# Fitting a nanobody to SKP1-like protein 7

A phenylalanine sits one residue from the end of our target, SKP1-like protein 7 from Arabidopsis thaliana. Its aromatic ring belongs to a tail that, with the neighbouring helices, forms the site for a nanobody binder. All structures and outcomes here come from computer prediction, and none has been confirmed by experiment.

Target sequence: MSTKKIMLKSSDGKMFEIEEETARQCQTIAHMIEAECTDNVIPVSNVTSEILEMVIEYCNKHHVDAANPCSDEDLKKWDKEFMEKDQYTIFHLMNAAYDLHIKSLLALAYQTVADMVNDNKWAFE

Starting nanobody: QLQLVESGGGLVQAGGSMRLSCAASRNIDEDLMGWHRQAPGKQRELVAKILGQIRDYADSVKGRFTISRDNTKNTVYLQMNSLKVEDTAVYYCAAKDLKTNRSYWGQGTQVTVSS

Modelled complex:
């Protein structure tokens, strides 16, 4: 049985329930919890619901308890498949990870954007 | 929908410097921006591109050219240092709208490097 749950509110007003433990992966959200900004609803004002849902999915996958460990290779494969999104979405995931201080997602998204920018397949037509 | 206007081209001596500007008619914070050039009788080639703060350059200009942006002015720059005669070309600003995947081009500005 997990601990307390919190609600995240996206920039377009949609509400998402997440385990507090999982949400604490976001340094910005952890600071809000400790600052008692707090009726258990935490606004994420620069992130749309579509992007926030993906952020939560990432955080849930990467918050693995000892009863269900994921191998490093399985997680790397999941991350690769998770990044199979269009360029607009990946760019906004990177910005959200930066704003929310999610270091692992930021590193993953930044590398994906950098690869896209450096790939000649992103040609101007 | 999106207009791009280049400026700052002209005549410069080899070894000199020049800065090109590209003014956009709307916010470009979410666009992939780039500079291309076309020398006489050659194909247009990518020189530099920028998305957010991520930059990439053609090998022929690395270490000499710097792409940058000022989003408060909706403007992209190309700082060209240590210019060579082979840098002589018409330079074009381009934008790619990541949401629609459409590309937009400026009219070009001539850069001529004299020996």
């Amino acid at each position: 049985m997990s601990t307390k749950k919190i609600m995240l509110k996206s920039s377009d007003g949609k509400m998402f329930e997440i385990e507090e433990e999982t949400a604490r992966q976001c340094q910005t959200i952890a600071h809000m919890i400790e600052a008692e900004c707090t009726d258990n609803v935490i606004p994420v004002s620069n992130v749309t619901s579509e992007i926030l849902e993906m952020v939560i999915e990432y955080c849930n996958k990467h918050h693995v308890d000892a009863a269900n460990p994921c191998s490093d290779e399985d997680l790397k494969k999941w991350d690769k498949e998770f990044m199979e999104k269009d360029q607009y979405t990946i760019f906004h995931l990177m910005n959200a990870a930066y704003d929310l201080h999610i270091k692992s997602l930021l590193a993953l998204a930044y590398q994906t954007v950098a690869d896209m920018v450096n790939d000649n397949k992103w040609a101007f037509e | 929908q999106l207009q791009l206007v280049e400026s700052g081209g002209g005549l410069v001596q080899a070894g000199g410097s020049m800065r090109l500007s590209c003014a956009a008619s709307r916010n470009i914070d979410e666009d992939l921006m780039g500079w291309h050039r076309q020398a006489p009788g050659k194909q247009r080639e990518l020189v530099a591109k920028i998305l957010g703060q991520i930059r990439d350059y053609a090998d022929s200009v690395k270490g000499r050219f710097t792409i940058s942006r000022d989003n408060t002015k909706n403007t992209v720059y190309l700082q060209m240092n240590s210019l060579k005669v082979e840098d002589t070309a018409v330079y074009y600003c381009a934008a790619k709208d990541l949401k629609t995947n459409r590309s937009y081009w400026g009219q070009g500005t001539q850069v001529t490097v004299s020996s």

Numbering runs sequentially along each chain, without an antibody scheme. Target Phe124 starts out surrounded by binder Leu32 in CDR1, Ala94, Lys96 and Ser103 in CDR3, and His36, Leu46 and Trp105 in the framework. Binder Leu51 and Ile54 in CDR2 and Leu98 in CDR3 lie against the target's helices. Each mutant is made from, and compared with, the working design, meaning the best so far.

## Mutant 1

What happens with K49A and I54M in CDR2, plus L98W in CDR3?

Result: The mutant scores below the starting design, which is kept. Binder Lys49 originally hydrogen-bonds to the backbone of target Val117, which an alanine side chain cannot do, and tryptophan may crowd the space beside target Phe91 and Trp122. No reliable pose emerges, so both explanations are conjecture.

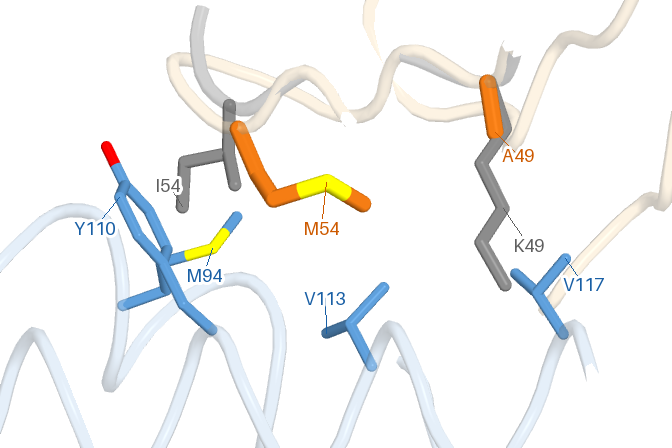
I54M and K49A near target Met94, Tyr110, Val113 and Val117, with the old binder laid onto the new pose, old side chains gray, new ones orange and target residues blue. The close-ups each come from a single predicted structure, whose polar contacts are dashed; a bond that most other predictions lack is treated as absent in the text.

## Mutant 2

How do L32A in CDR1 and K99N in CDR3 fare?

Result: They score about level with the working design and are not adopted. The pose shifts, and binder Ala32 meets target Val117 where leucine touched Trp122 and Phe124. Binder Asn99 still rests on target Tyr88, so that contact does not seem to require a positive charge.

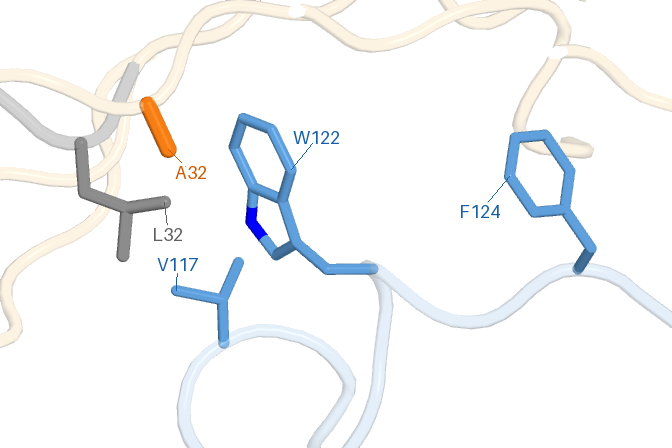
L32A with target Val117, Trp122 and Phe124.

## Mutant 3

What do I54V and D56H do in CDR2?

Result: Little change is expected, and the working design stays. Binder Val54, though smaller, keeps isoleucine's contacts with target Tyr110, Val113, Ala114 and Val117. Binder His56 gains a hydrogen bond to target Asn118, but binder Leu98 and Asn101 let go of target Gln87, perhaps offsetting it.

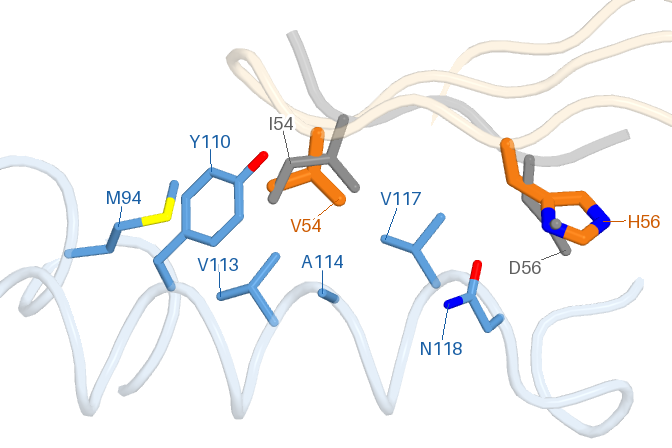
I54V and D56H with target Tyr110, Val113, Ala114, Val117 and Asn118.

## Mutant 4

What if I54V is paired with D56N?

Result: This pair scores above the working design and replaces it. Where aspartate only touched target Asn118, binder Asn56 hydrogen-bonds to it and also contacts target Val117. Binder Lys49 gains target Phe124 and a bond to the backbone of Trp122. Only position 56 differs from mutant 3, so asparagine is favored over histidine here, possibly because its compact amide pairs well with the target's.

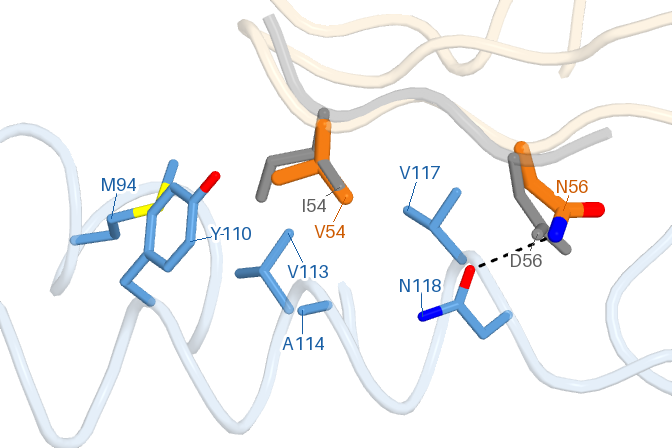
I54V and D56N with target Tyr110, Val113, Ala114, Val117 and Asn118.

## Mutant 5

What follows from N56Y in CDR2 and N101Q in CDR3?

Result: The mutant probably scores below the working design and is set aside. Binder Tyr56 touches target Asn118 but lacks asparagine's hydrogen bond and its contact with target Val117. Binder Gln101 preserves the bond to target Gln87. Elsewhere, binder Leu46 parts from target Phe124, so any cost may be spread across the interface.

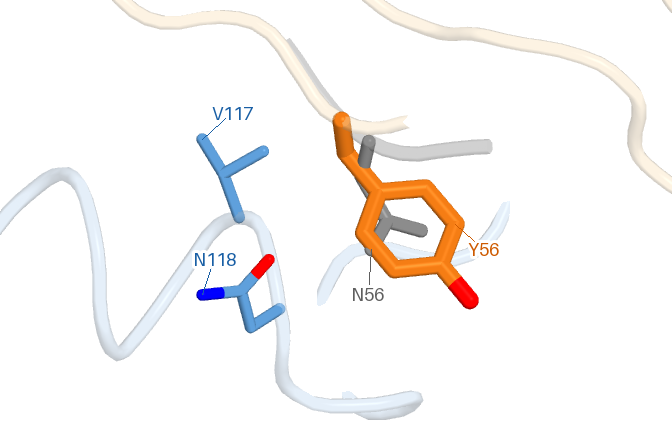
N56Y beside target Val117 and Asn118.

## Mutant 6

How does CDR3 respond to L98Y and K99M?

Result: These substitutions are expected to hurt greatly and are dropped. In the working design, binder Leu98 nestles among target Gln87, Tyr88, Phe91 and Trp122, while binder Lys99 lies on Tyr88. A rigid tyrosine may fit poorly among those rings, but the mutant cannot be placed with enough certainty to check.

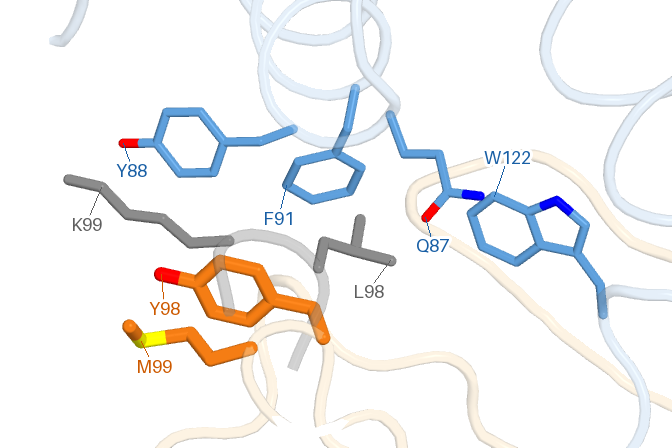
L98Y and K99M with target Gln87, Tyr88, Phe91 and Trp122.

## Mutant 7

Where do E30H in CDR1 and N101S in CDR3 leave the design?

Result: It scores about the same, and neither is kept. Binder His30 still touches target Phe91 and His92, without glutamate's hydrogen bond to the latter, and the short binder Ser101 has no stable partner. A new salt bridge between binder Arg44 and target Glu125 may compensate.

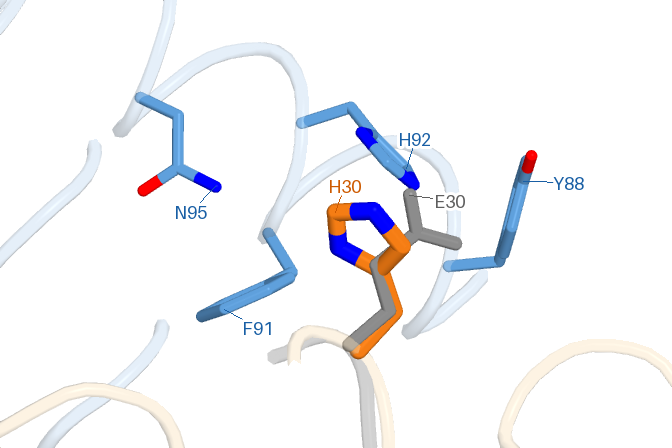
E30H with target Tyr88, Phe91, His92 and Asn95.

## Mutant 8

What is the effect of A95L and K99Y in CDR3?

Result: The mutant falls far below the working design and is discarded. Binder Ala95 only grazed target Phe124, and binder Lys99 rested on target Tyr88. Added bulk could distort CDR3, although no trustworthy pose is available to show it.

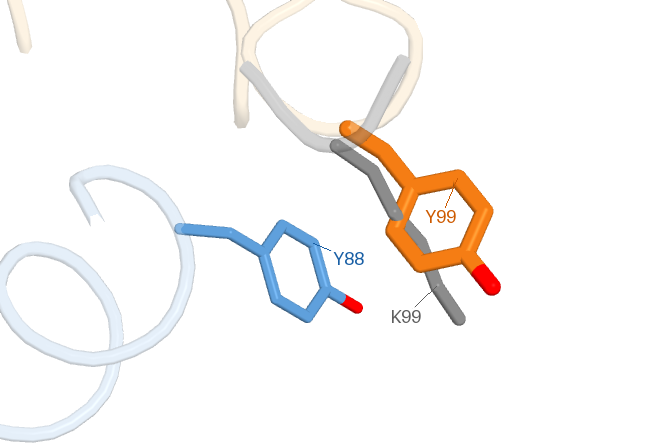
K99Y with target Tyr88.

## Mutant 9

What about K96M and S103Y, also in CDR3?

Result: The pair is expected to hurt badly, so the working design stands. Binder Met96 loses lysine's contact with target Phe124 and its bond to the backbone of Ala123. Binder Tyr103 takes up that backbone but gives up serine's hold on target Phe124 and Glu125. Binder Leu32 and Leu46 also lose target Phe124, suggesting that its ring is less well seated.

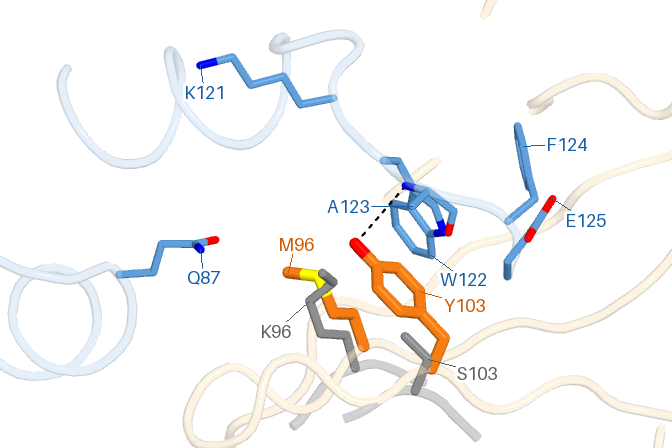
S103Y and K96M with target Gln87 and Lys121 through Glu125.

## Mutant 10

How do the CDR3 substitutions A94Y and K99L compare?

Result: They score far below the working design and go no further. Binder Ala94 lies directly against target Phe124, so tyrosine may fill the space that ring needs. The predicted pose is too uncertain to separate this from replacing binder Lys99 beside target Tyr88.

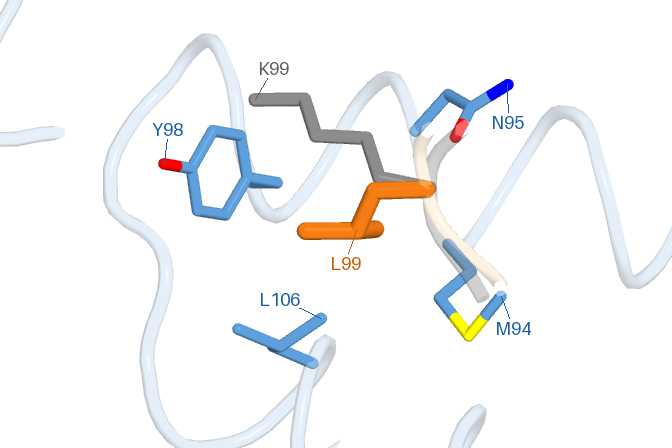
K99L with target Met94, Asn95, Tyr98 and Leu106, the old binder overlaid on the new pose.

## Mutant 11

What comes of replacing two charges, through E30L in CDR1 and K49F in CDR2?

Result: The score hardly moves, and the working design is retained. Binder Lys49 was bonded to the backbone of target Val117, Asp119 and Trp122, whereas phenylalanine leans on target Ala114, Val117 and Trp122. Binder Leu30 moves to target Met94, Asn95 and Tyr98. The pose has shifted, so similar scores can conceal different interfaces.

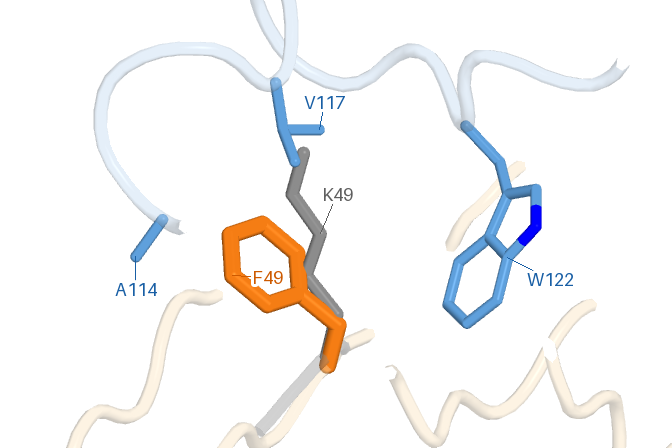
K49F with target Ala114, Val117 and Trp122, the old binder overlaid on the new pose.

## Mutant 12

What happens when CDR2 takes Q53D and the reversal V54I?

Result: The mutant scores slightly above the working design and takes its place. Binder Asp53, like glutamine, only brushes target Tyr110, and binder Ile54 covers the same helical patch as valine. Isoleucine may fill that hydrophobic surface a little better, but the contacts do not explain the gain.

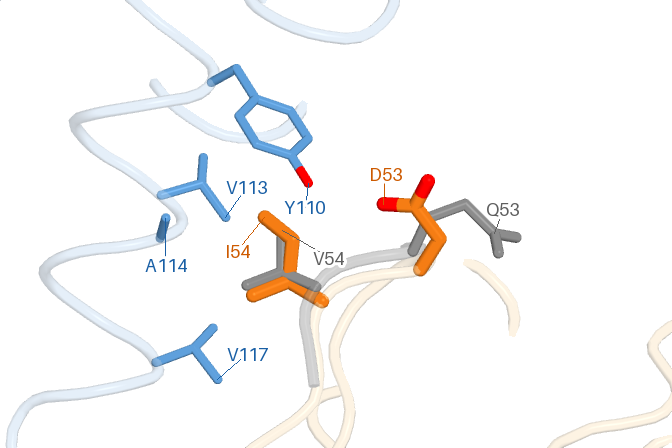
V54I and Q53D with target Tyr110, Val113, Ala114 and Val117.

## Mutant 13

What do G34K in CDR1 and L98M in CDR3 bring?

Result: They are expected to hurt severely and are left behind. Binder Gly34 sits at the edge of target Phe124, where a long, charged side chain may be hard to accommodate. Methionine might also fit against target Phe91 and Trp122 less well than leucine. Without a dependable pose, the cause stays open.

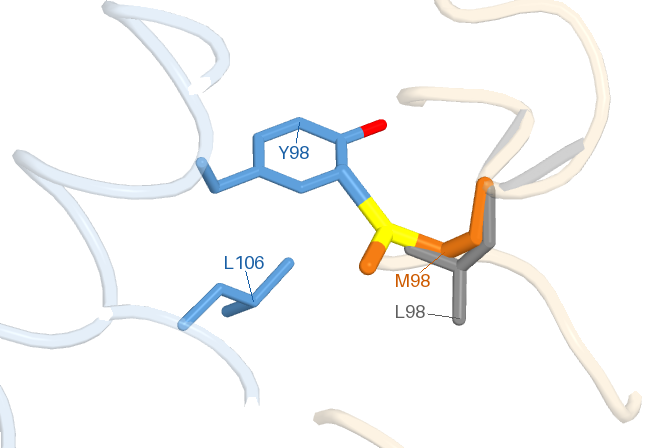
L98M with target Tyr98 and Leu106, the old binder overlaid on the new pose.

## Mutant 14

How does the design take K49L in CDR2 with S103K in CDR3?

Result: This mutant scores far below the working design, which carries on. Binder Leu49 touches target Val117 and Trp122 but cannot make lysine's bonds to the backbone. Binder Lys103 contacts target Phe124 and loses serine's bond to the backbone of Glu125. The new packing apparently fails to replace these polar ties.

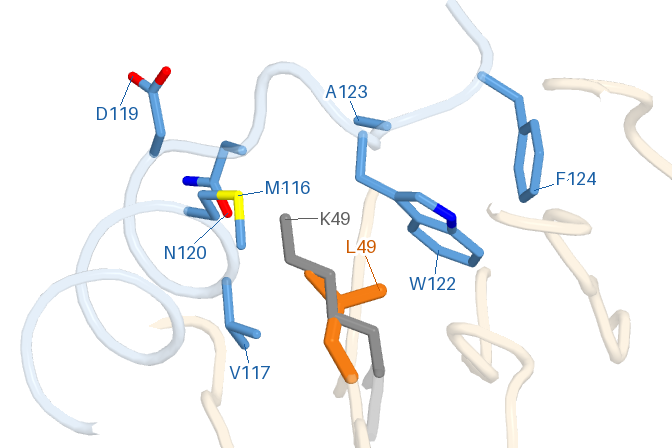
K49L with target Val117, Asp119, Trp122 and Phe124.

## Mutant 15

What if tyrosine enters both CDR1 and CDR2, as E30Y and K49Y?

Result: The combination is expected to hurt considerably and is not kept. In a shifted pose, binder Tyr30 leaves target Phe91 and His92 for Tyr98, while binder Tyr49 bonds to target Asn118 and the backbone of Ala114. Binder Leu51 loses target Phe91, Val117 and Trp122, a loss of central packing that may outweigh the new bonds.

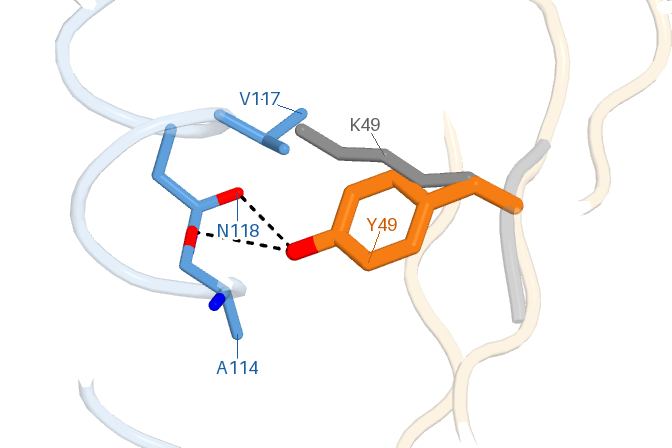
K49Y with target Ala114, Val117 and Asn118, the old binder overlaid on the new pose.

## Mutant 16

How do M33V, K49V and A95M, one in each CDR, work together?

Result: They score far below the working design and are rejected. Binder positions 33 and 95 remain at the fringe of target Phe124. Binder Val49 still touches target Val117 but loses all of lysine's bonds to the target backbone. That is a plausible cause, though the other substitutions could disturb the nanobody's own packing.

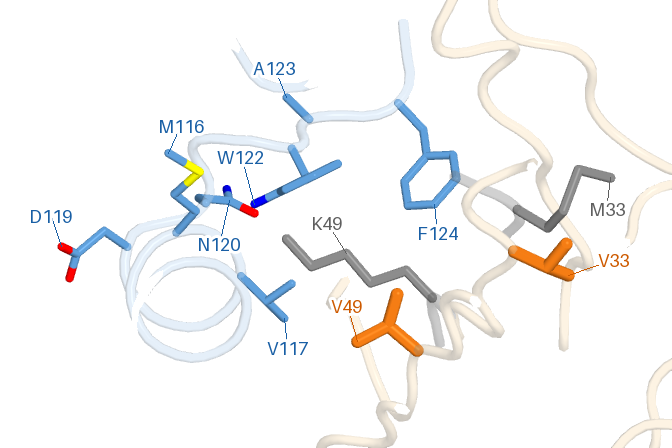
K49V and M33V with target Val117, Asp119, Trp122 and Phe124.

## Mutant 17

What is the outcome of G52A, R55A and N56Y in CDR2?

Result: The trio is expected to help, and this becomes the working design. Binder Tyr56 lies against target Val117 and Asn118 without asparagine's hydrogen bond, while both alanines make only glancing contact. Binder Asp53 now touches and hydrogen-bonds to target Tyr110, suggesting that CDR2 settles differently. N56Y also appeared in the probably unfavorable mutant 5, so its companions seem to matter, and no single substitution earns the credit.

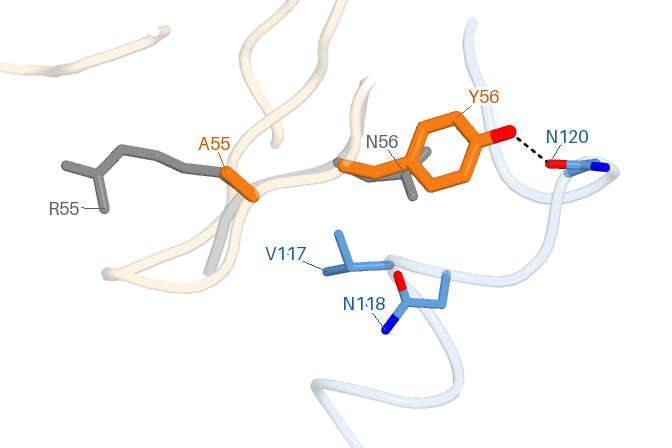
N56Y and R55A with target Val117, Asn118 and Asn120.

## Mutant 18

Where do D53I and I54V in CDR2, with N101G in CDR3, lead?

Result: The mutant lands far below the working design and is dropped. It removes the side chains that hydrogen-bond to target Tyr110 and Gln87, and yields no convincing pose. Since valine was tolerated at binder position 54 earlier, the other substitutions are the likelier causes.

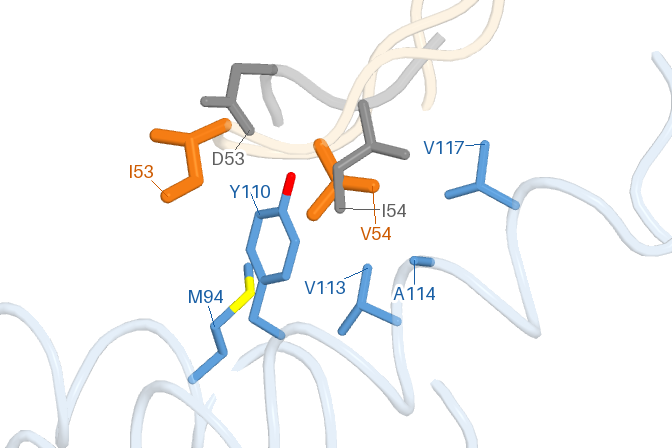
I54V and D53I with target Met94, Tyr110, Val113, Ala114 and Val117.

## Mutant 19

What results from L32W in CDR1 and L51I in CDR2?

Result: Together they are expected to hurt greatly, leaving the working design in place. Binder Trp32 keeps target Trp122 and Phe124 and adds Gln87, Met116 and Val117. Binder Ile51, however, retains only target Phe91, losing Val113, Val117 and Trp122. The large ring may displace its neighbour, or isoleucine's branching may fit poorly.

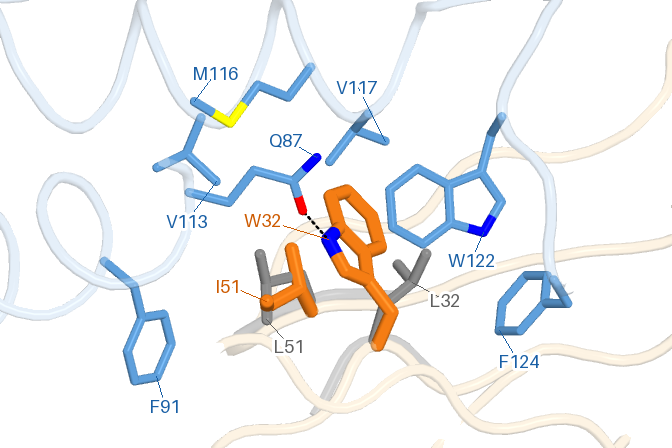
L32W and L51I with target Gln87, Phe91, Val113, Met116, Val117, Trp122 and Phe124.

## What this target wants

The best design is mutant 17, which scores far above the start and has a confidently predicted interface. Its net substitutions, accumulated through mutants 4, 12 and 17, are G52A, Q53D, R55A and D56Y, all in CDR2.

Final nanobody: QLQLVESGGGLVQAGGSMRLSCAASRNIDEDLMGWHRQAPGKQRELVAKILADIAYYADSVKGRFTISRDNTKNTVYLQMNSLKVEDTAVYYCAAKDLKTNRSYWGQGTQVTVSS

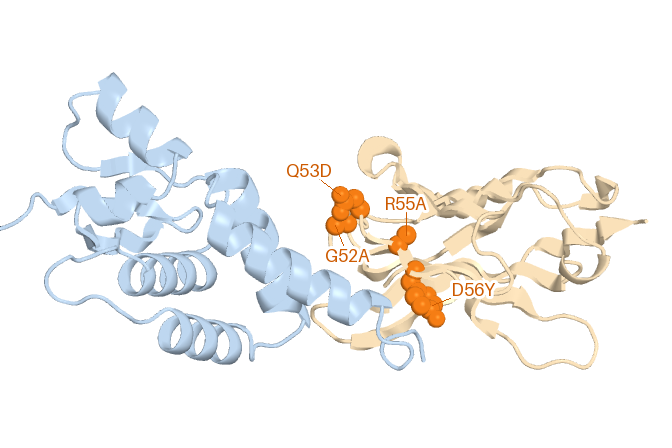
The whole final complex, with the target pale blue, the binder pale orange and side chains that differ from the start as orange spheres.

The predictions favor an aliphatic core, with binder Leu51 and Leu98 against target Phe91 and Trp122, and isoleucine or valine at binder position 54 along the target helix from Tyr110 to Val117. They also favor an uncrowded pocket for target Phe124, lined by binder Leu32, His36, Leu46, Ala94 and Trp105.

Around this core, the preferred side chains donate hydrogen bonds to the target backbone in and just before the tail: binder Lys49, Lys96 and Ser103. In CDR2, the favored combination puts binder Asp53 against target Tyr110 and binder Tyr56 against target Val117 and Asn118, with alanines at binder positions 52 and 55.

The predictions discourage added bulk at binder positions 32, 34, 94 and 95, replacement of binder Leu98, and hydrophobic side chains at binder position 99. Mutants lacking binder Lys49 score lower, apart from one with phenylalanine that draws level in a shifted pose. All these warnings come from combined substitutions, so they indicate likely risks without isolating the cost of any one change.